The target was a bacterial single-stranded DNA-binding protein.

Target sequence: MLNKVIIMGRITADPELKKTASDKELTSFSVAVDQPPRNGEKKADFFRCTAWGNTAGFISKYFKKGAMILLEGSMHNDDYTDDKGVKHDGMTMTVTSASFTGERKEDASSEV

Starting binder: GRIRIRMRAIPRRAFRLIRRIIRRTARELGAPEEIERLFDEAARRVPYGDGLTIIIIEDDDDS

A model of the two together, with the target as the first chain:
């Protein structure tokens, strides 16, 4: 089964680089994706994201809270319970690629 | 499998980068003409916005 997701939005908190017991690097973070205003009301969707390995290192090194990020990956349904014991119907994106957005001038010049 | 593209909005400033990603994705998925066509159709139906959500799903053997 194919599952490809591409999102662009702003990171809601600084990504922290972590290691597992098997020495694999990961970072988990959330991305706020703004929606077009509806009836003058602004809303955002929030995506929980997890990246591994070199991608986790790249994200944690170059992206901070509020930074615009473009992500490629796959989504899976991953219900979770927060610190207060409240269950959430959640989706987690496993990131396979992270990119700077249209704020990069080299990207605009390389689009030939 | 049947390929679906679901999209919420397209940021004007990142369109070239997004199109490049779509073209690469289409090659990786082995359906270059179909995915690009579906992307172009979806892009015409969504408003411009500050964010992007694109979901590409192939409904082949999801039970």
């Amino acid at each position: 089964m194919l599952n490809k997701v591409i999102i662009m939005g702003r990171i809601t908190a600084d990504p922290e680089l972590k290691k597992t017991a098997s020495d694999k690097e990961l970072t988990s973070f959330s991305v706020a994706v703004d929606q077009p205003p509806r009836n003058g009301e602004k809303k955002a969707d929030f995506f929980r994201c997890t990246a591994w390995g070199n991608t986790a290192g790249f994200i944690s090194k170059y992206f901070k809270k509020g930074a615009m990020i473009l992500l490629e990956g796959s989504m899976h349904n991953d219900d979770y319970t927060d610190d207060k014991g409240v269950k959430h119907d959640g989706m987690t994106m496993t990131v396979t690629s992270a990119s700077f957005t249209g704020e990069r001038k080299e990207d605009a010049s390389s689009e030939v | 499998g049947r390929i679906r593209i679901r999209m919420r909005a397209i940021p004007r400033r990142a369109f070239r980068l997004i199109r490049r990603i779509i073209r690469r994705t289409a090659r990786e998925l082995g359906a270059p003409e179909e995915i690009e066509r579906l992307f172009d159709e979806a892009a015409r139906r969504v408003p411009y916005g500050d964010g992007l959500t694109i979901i590409i799903i192939e409904d082949d053997d999801d039970s």

All structures and binding changes described here were predicted by a computational model, not measured.

The first round tried G49Y, which, per the model, probably left recognition of the target intact. In a binder loop where glycine had made no lasting contact, tyrosine lay against target Q35 and P36. However, the pose shifted and binder L52 and I54 lost backbone hydrogen bonds to target M8 and I6, perhaps cancelling the gain. The starting design remained the baseline.

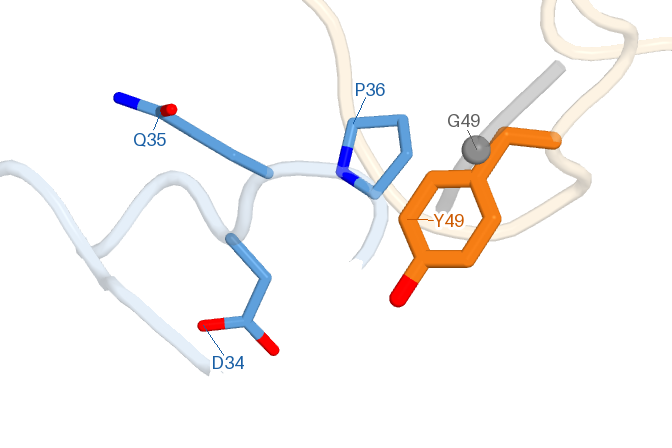
G49Y beside target D34, Q35 and P36, with the old side chain in gray, the new one in orange and target residues in blue. The close-ups each come from a single predicted structure, whose polar contacts are dashed; the text counts only contacts that most of the models share.

I21S likely made the binder far looser than the baseline. In the first helix, isoleucine had rested on target I6, L70 and E72, and with serine the model could not place the binder reliably. A small polar side chain presumably left this largely hydrophobic patch uncovered.

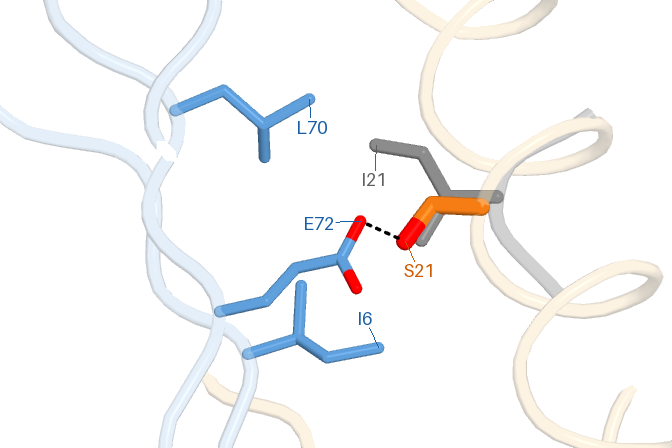
I21S with target I6, L70 and E72.

The binder with P47M was predicted to underperform the baseline by a wide margin. This loop proline had sat against target P36, and the variant had no dependable pose. Proline restricts the backbone, so flexible methionine may have cost the loop its shape as well as its contact.

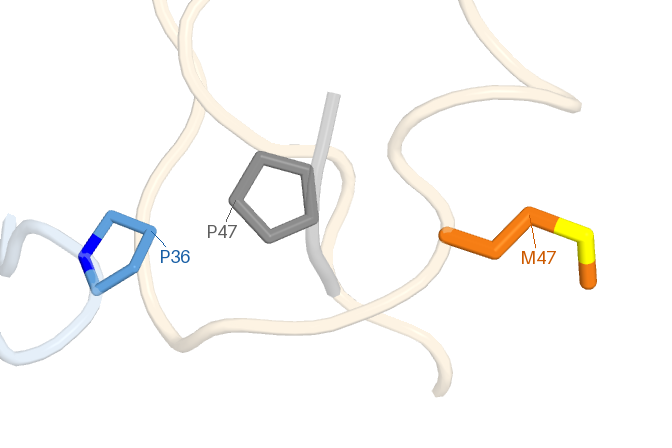
P47M near target P36, with the variant laid onto the earlier design's pose.

L17Y seemed to hurt predicted binding. Leucine in the first helix had touched target L70 and T101. Tyrosine kept L70 but traded T101 for packing and a hydrogen bond with target S99, which apparently did not make up for leucine's fit.

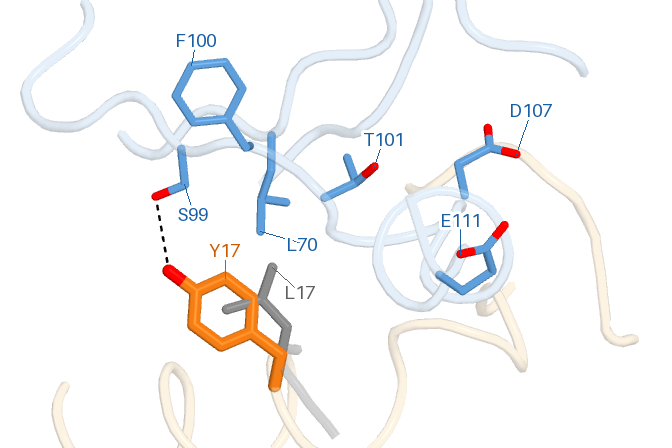
L17Y with target L70, S99, F100, T101, D107 and E111.

Per the model, I22W probably impaired recognition severely. Isoleucine, also in the first helix, had only grazed target I6, yet tryptophan left the pose uncertain. So slight a contact hardly explained the loss; the large ring may have crowded the binder's own fold.

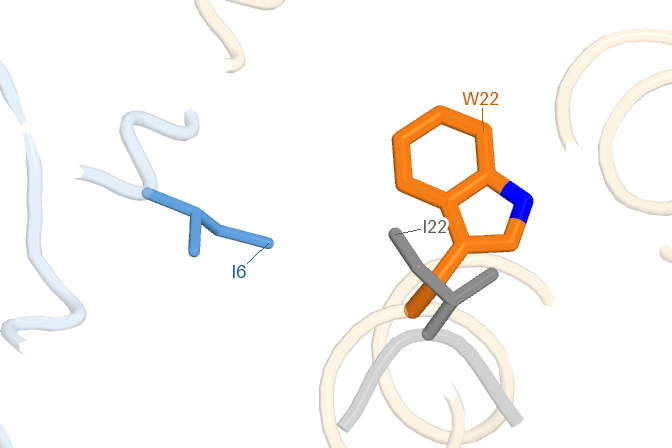
I22W near target I6.

The next round combined P11G and L29Y, likely making a much looser binder. Loop residue P11 had leaned on target M8, and L29 of the first helix on target L2. No reliable pose emerged, and the loss could not be assigned to either substitution.

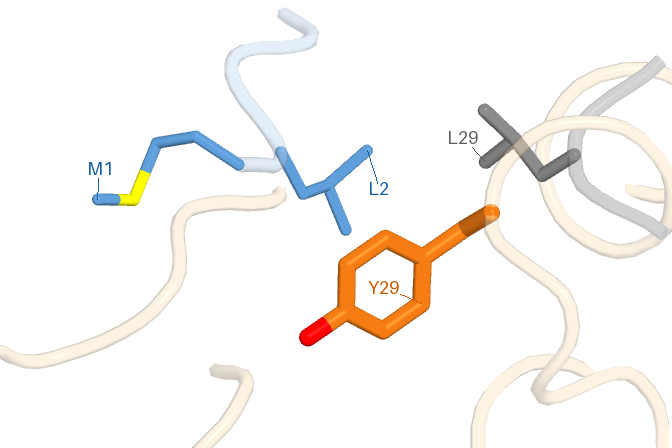
L29Y with target M1 and L2.

The binder with L17I and R20Y underperformed the baseline in the prediction. I17 held on to target L70 but lost T101. Along the same helix, R20 had brushed target D107, whereas tyrosine found no stable partner. Either could have been responsible, although both replacements of L17 had now given up T101.

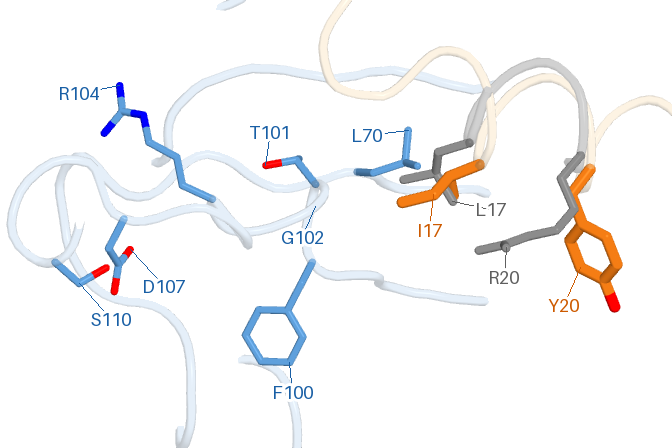
L17I and R20Y with target L70, F100, T101, G102, R104, D107 and S110.

R16M seemed binding-neutral in the model and was not kept. Neither arginine nor methionine at this helix position engaged the target consistently, so there was probably little to gain or lose.

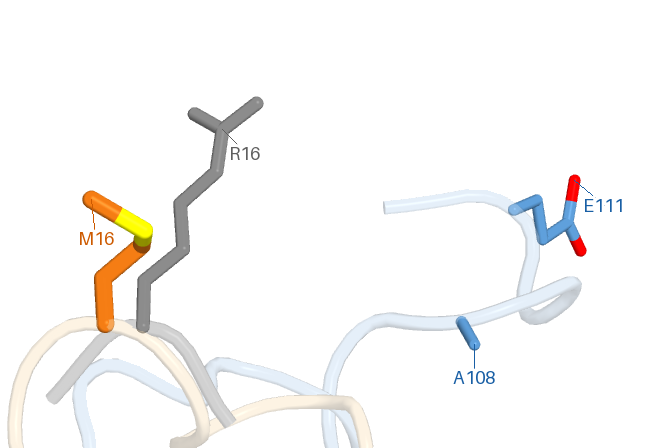
R16M with target A108 and E111.

Per the model, I22V probably preserved recognition. Valine skimmed target I6 just as isoleucine had. Given the tryptophan result, position 22 appeared to accept a small trim but not a large ring. The baseline retained isoleucine.

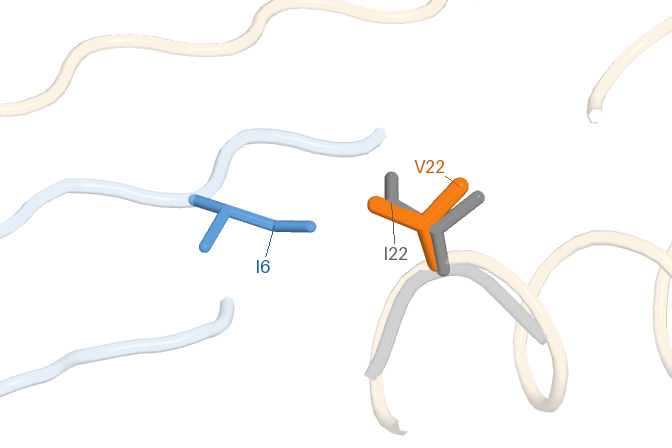
I22V near target I6.

R16Y with L29F likely made the binder neither tighter nor looser, and neither was adopted. Position 16 still lacked a steady partner, while phenylalanine took over leucine's hydrophobic contact with target L2. An aromatic ring thus seemed tolerable at position 29, at least without tyrosine's hydroxyl.

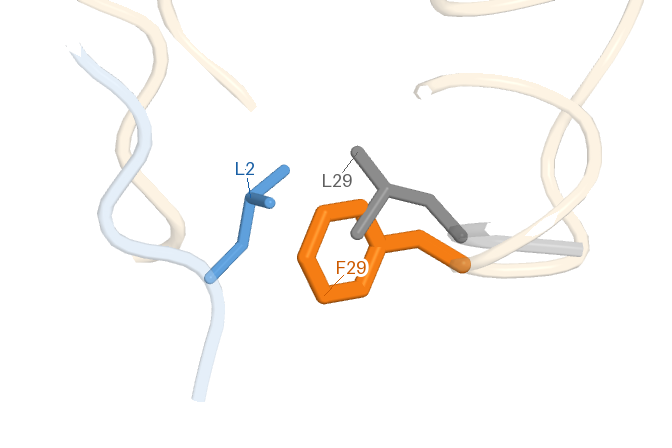
L29F against target L2.

The binder with A14L was predicted to outbind the baseline. Alanine, in the loop before the first helix, had reached only target M8. Leucine spanned both M8 and T101, and binder I3 also met target L2. The longer nonpolar side chain probably filled space that alanine had left open. This design became the baseline.

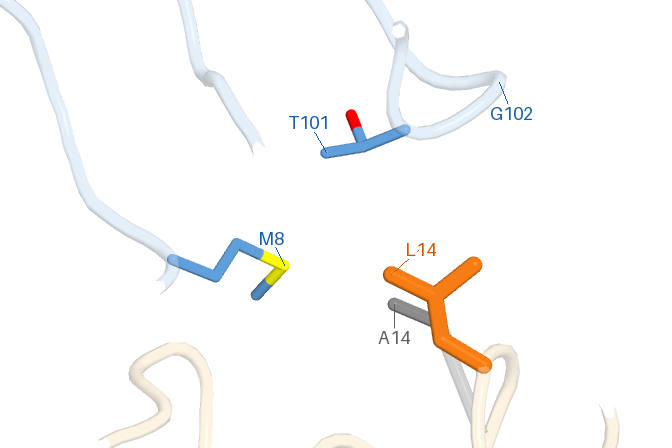
A14L with target M8, T101 and G102.

T53M seemed to help modelled binding and was carried forward. Threonine, in the binder's second strand, had made only glancing contact with target I6, I7, V33 and F47. Methionine settled against I7 and F47, suggesting that this hydrophobic surface suited a longer, less polar side chain. Nearby, binder R8 replaced A9 against target P36, and binder D50 reached target M8.

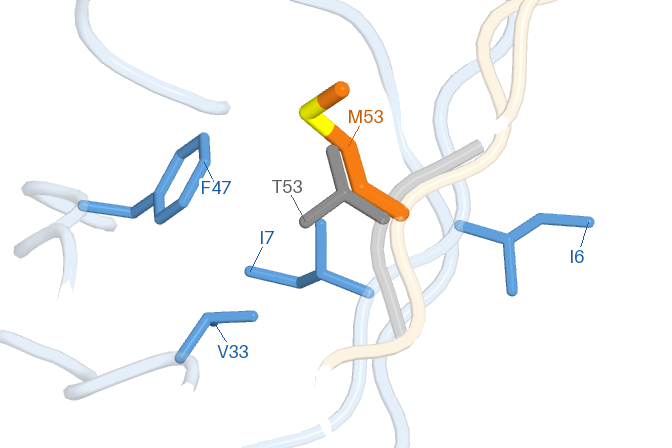
T53M with target I6, I7, V33 and F47.

Per the model, R13F probably impaired recognition greatly. This loop arginine had hydrogen-bonded to the backbone of target T101 and lain against target E103. Phenylalanine, whose ring cannot donate that bond, scarcely reached T101. Binder D50 also left target M8 and sat near the similarly charged target D34, which may have added to the cost.

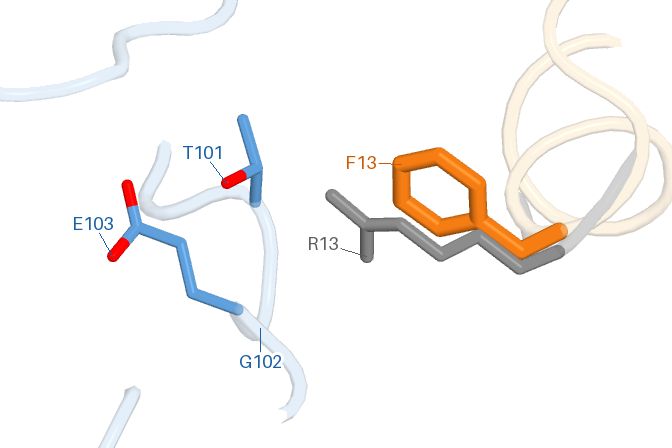
R13F with target T101, G102 and E103.

G49Y and L52G together likely made a tighter binder than the baseline. Where glycine had lacked a partner, Y49 stretched along target D34, Q35, P36 and P37 and hydrogen-bonded to the Q35 backbone. Loop residue L52 had packed against target M8 and bonded to its backbone, while G52 only brushed target M8, V33 and D34.

The pose shifted, and binder M53 took over the backbone bond to M8 and gained target I6. Binder L14 and D50 came away from M8, and binder A9 displaced R8 at target P36. Since G49Y alone had been neutral in the starting design, glycine may have freed the loop to seat the tyrosine. L52G was never tried alone, however, and the baseline had changed in between. Both substitutions were kept.

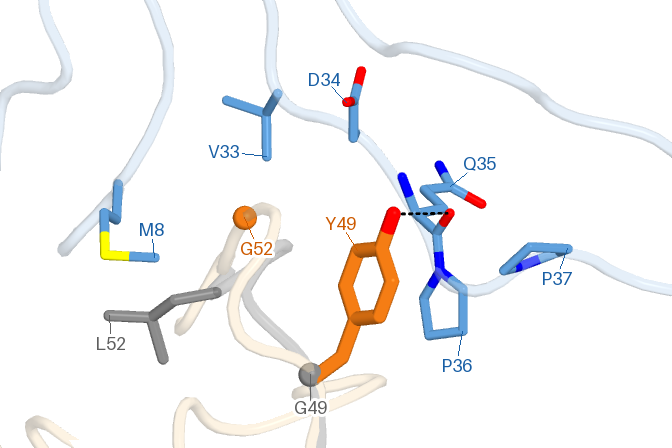
G49Y and L52G with target M8, V33, D34, Q35, P36 and P37, with the old binder laid onto the new pose.

The binder with A9S was predicted to match the baseline. Serine sat against target P36 as alanine had, so this loop position appeared to accept either small side chain. Alanine stayed.

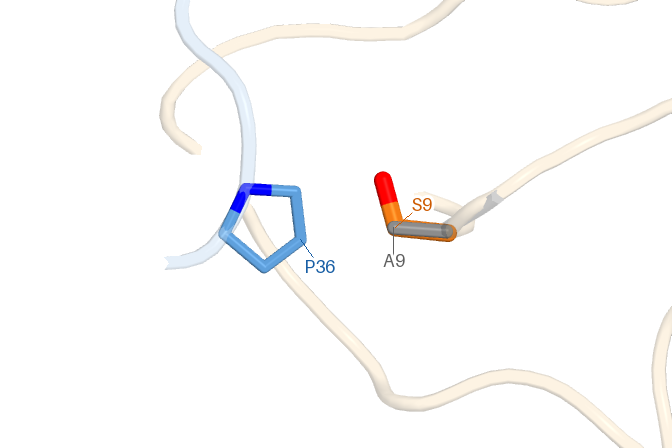
A9S against target P36.

E34Q with D59P seemed neutral for computed binding, and the pair was dropped. Position 34, in the binder's second helix, stayed clear of the target either way. In the second strand, D59 had touched target L2 and hydrogen-bonded to its backbone. Proline lay against target M1 instead, and binder I56 lost target V5. This end of the strand appeared forgiving.

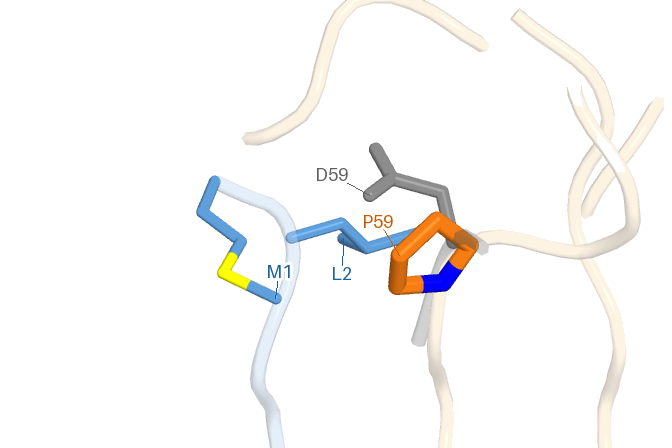
D59P with target M1 and L2.

Per the model, P11A probably impaired recognition sharply. Alanine still touched target M8, as proline had, although binder M53 lost target I6. The contacts did little to explain so large a drop. Proline's rigidity may have organized the loop, which would also fit the earlier result involving P11G.

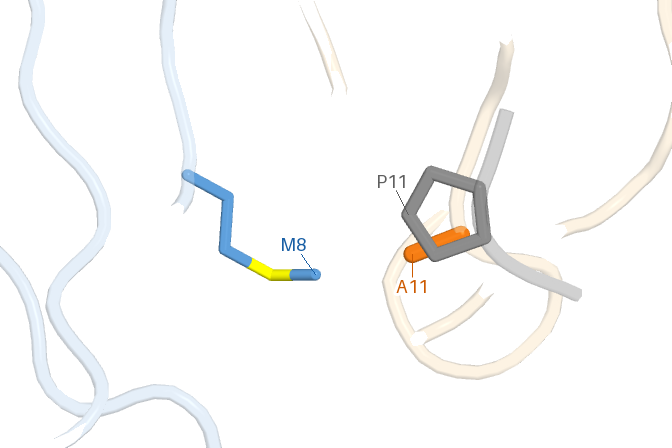
P11A against target M8.

I55W likely made the binder far looser than the baseline. Tryptophan kept isoleucine's backbone hydrogen bond from the second strand to target I6 and added packing there. Binder P47 met target P36, but binder Y49 lost its hydrogen bond to the target Q35 backbone. The bulky ring may have pushed the neighboring loop out of position.

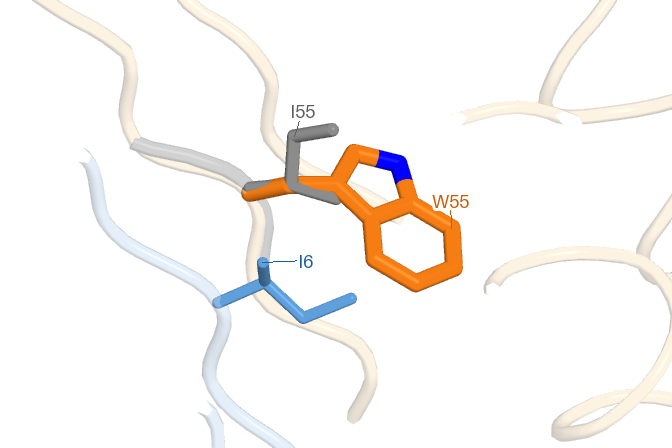
I55W against target I6.

The best design carried A14L, G49Y, L52G and T53M. It was predicted to bind far better than the starting design, with a confidently modelled interface.

Final binder: GRIRIRMRAIPRRLFRLIRRIIRRTARELGAPEEIERLFDEAARRVPYYDGGMIIIIEDDDDS

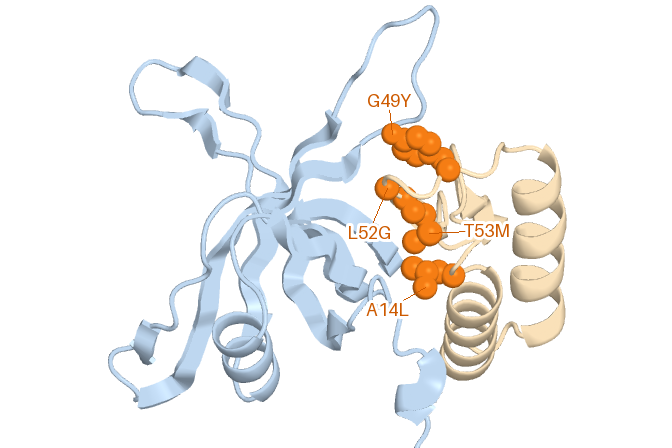
The whole final complex, with the target in pale blue, the binder in pale orange and side chains that differ from the start as orange spheres.

Overall, the predictions favored a binder strand paired with the target's L2 to M8 stretch and flanked by nonpolar side chains. Binder M53, I55 and I57 made backbone bonds to target M8, I6 and K4, a register one residue along from the starting design's. Methionine suited position 53, and binder I54 covered target I7, V33, D45 and F47.

Beside the strand, the model favored binder leucines at 14 and 17 against target T101 and L70, and isoleucine at 21 over target I6 and E72. Binder R24 kept a salt bridge to target E72, while leucine or phenylalanine at 29 served for target L2. In the loops, it preferred proline at 11, arginine at 13, and tyrosine at 49 along target D34 to P37, the last in combination with glycine at 52.

The substitutions to avoid, on these predictions, were serine at 21, tyrosine at 17, phenylalanine at 13, tryptophan at 22 or 55, and loss of proline at 11 or, at least in the starting pose, 47. Binder positions 9, 16, 34 and 59 tolerated the changes tried but offered no predicted gain.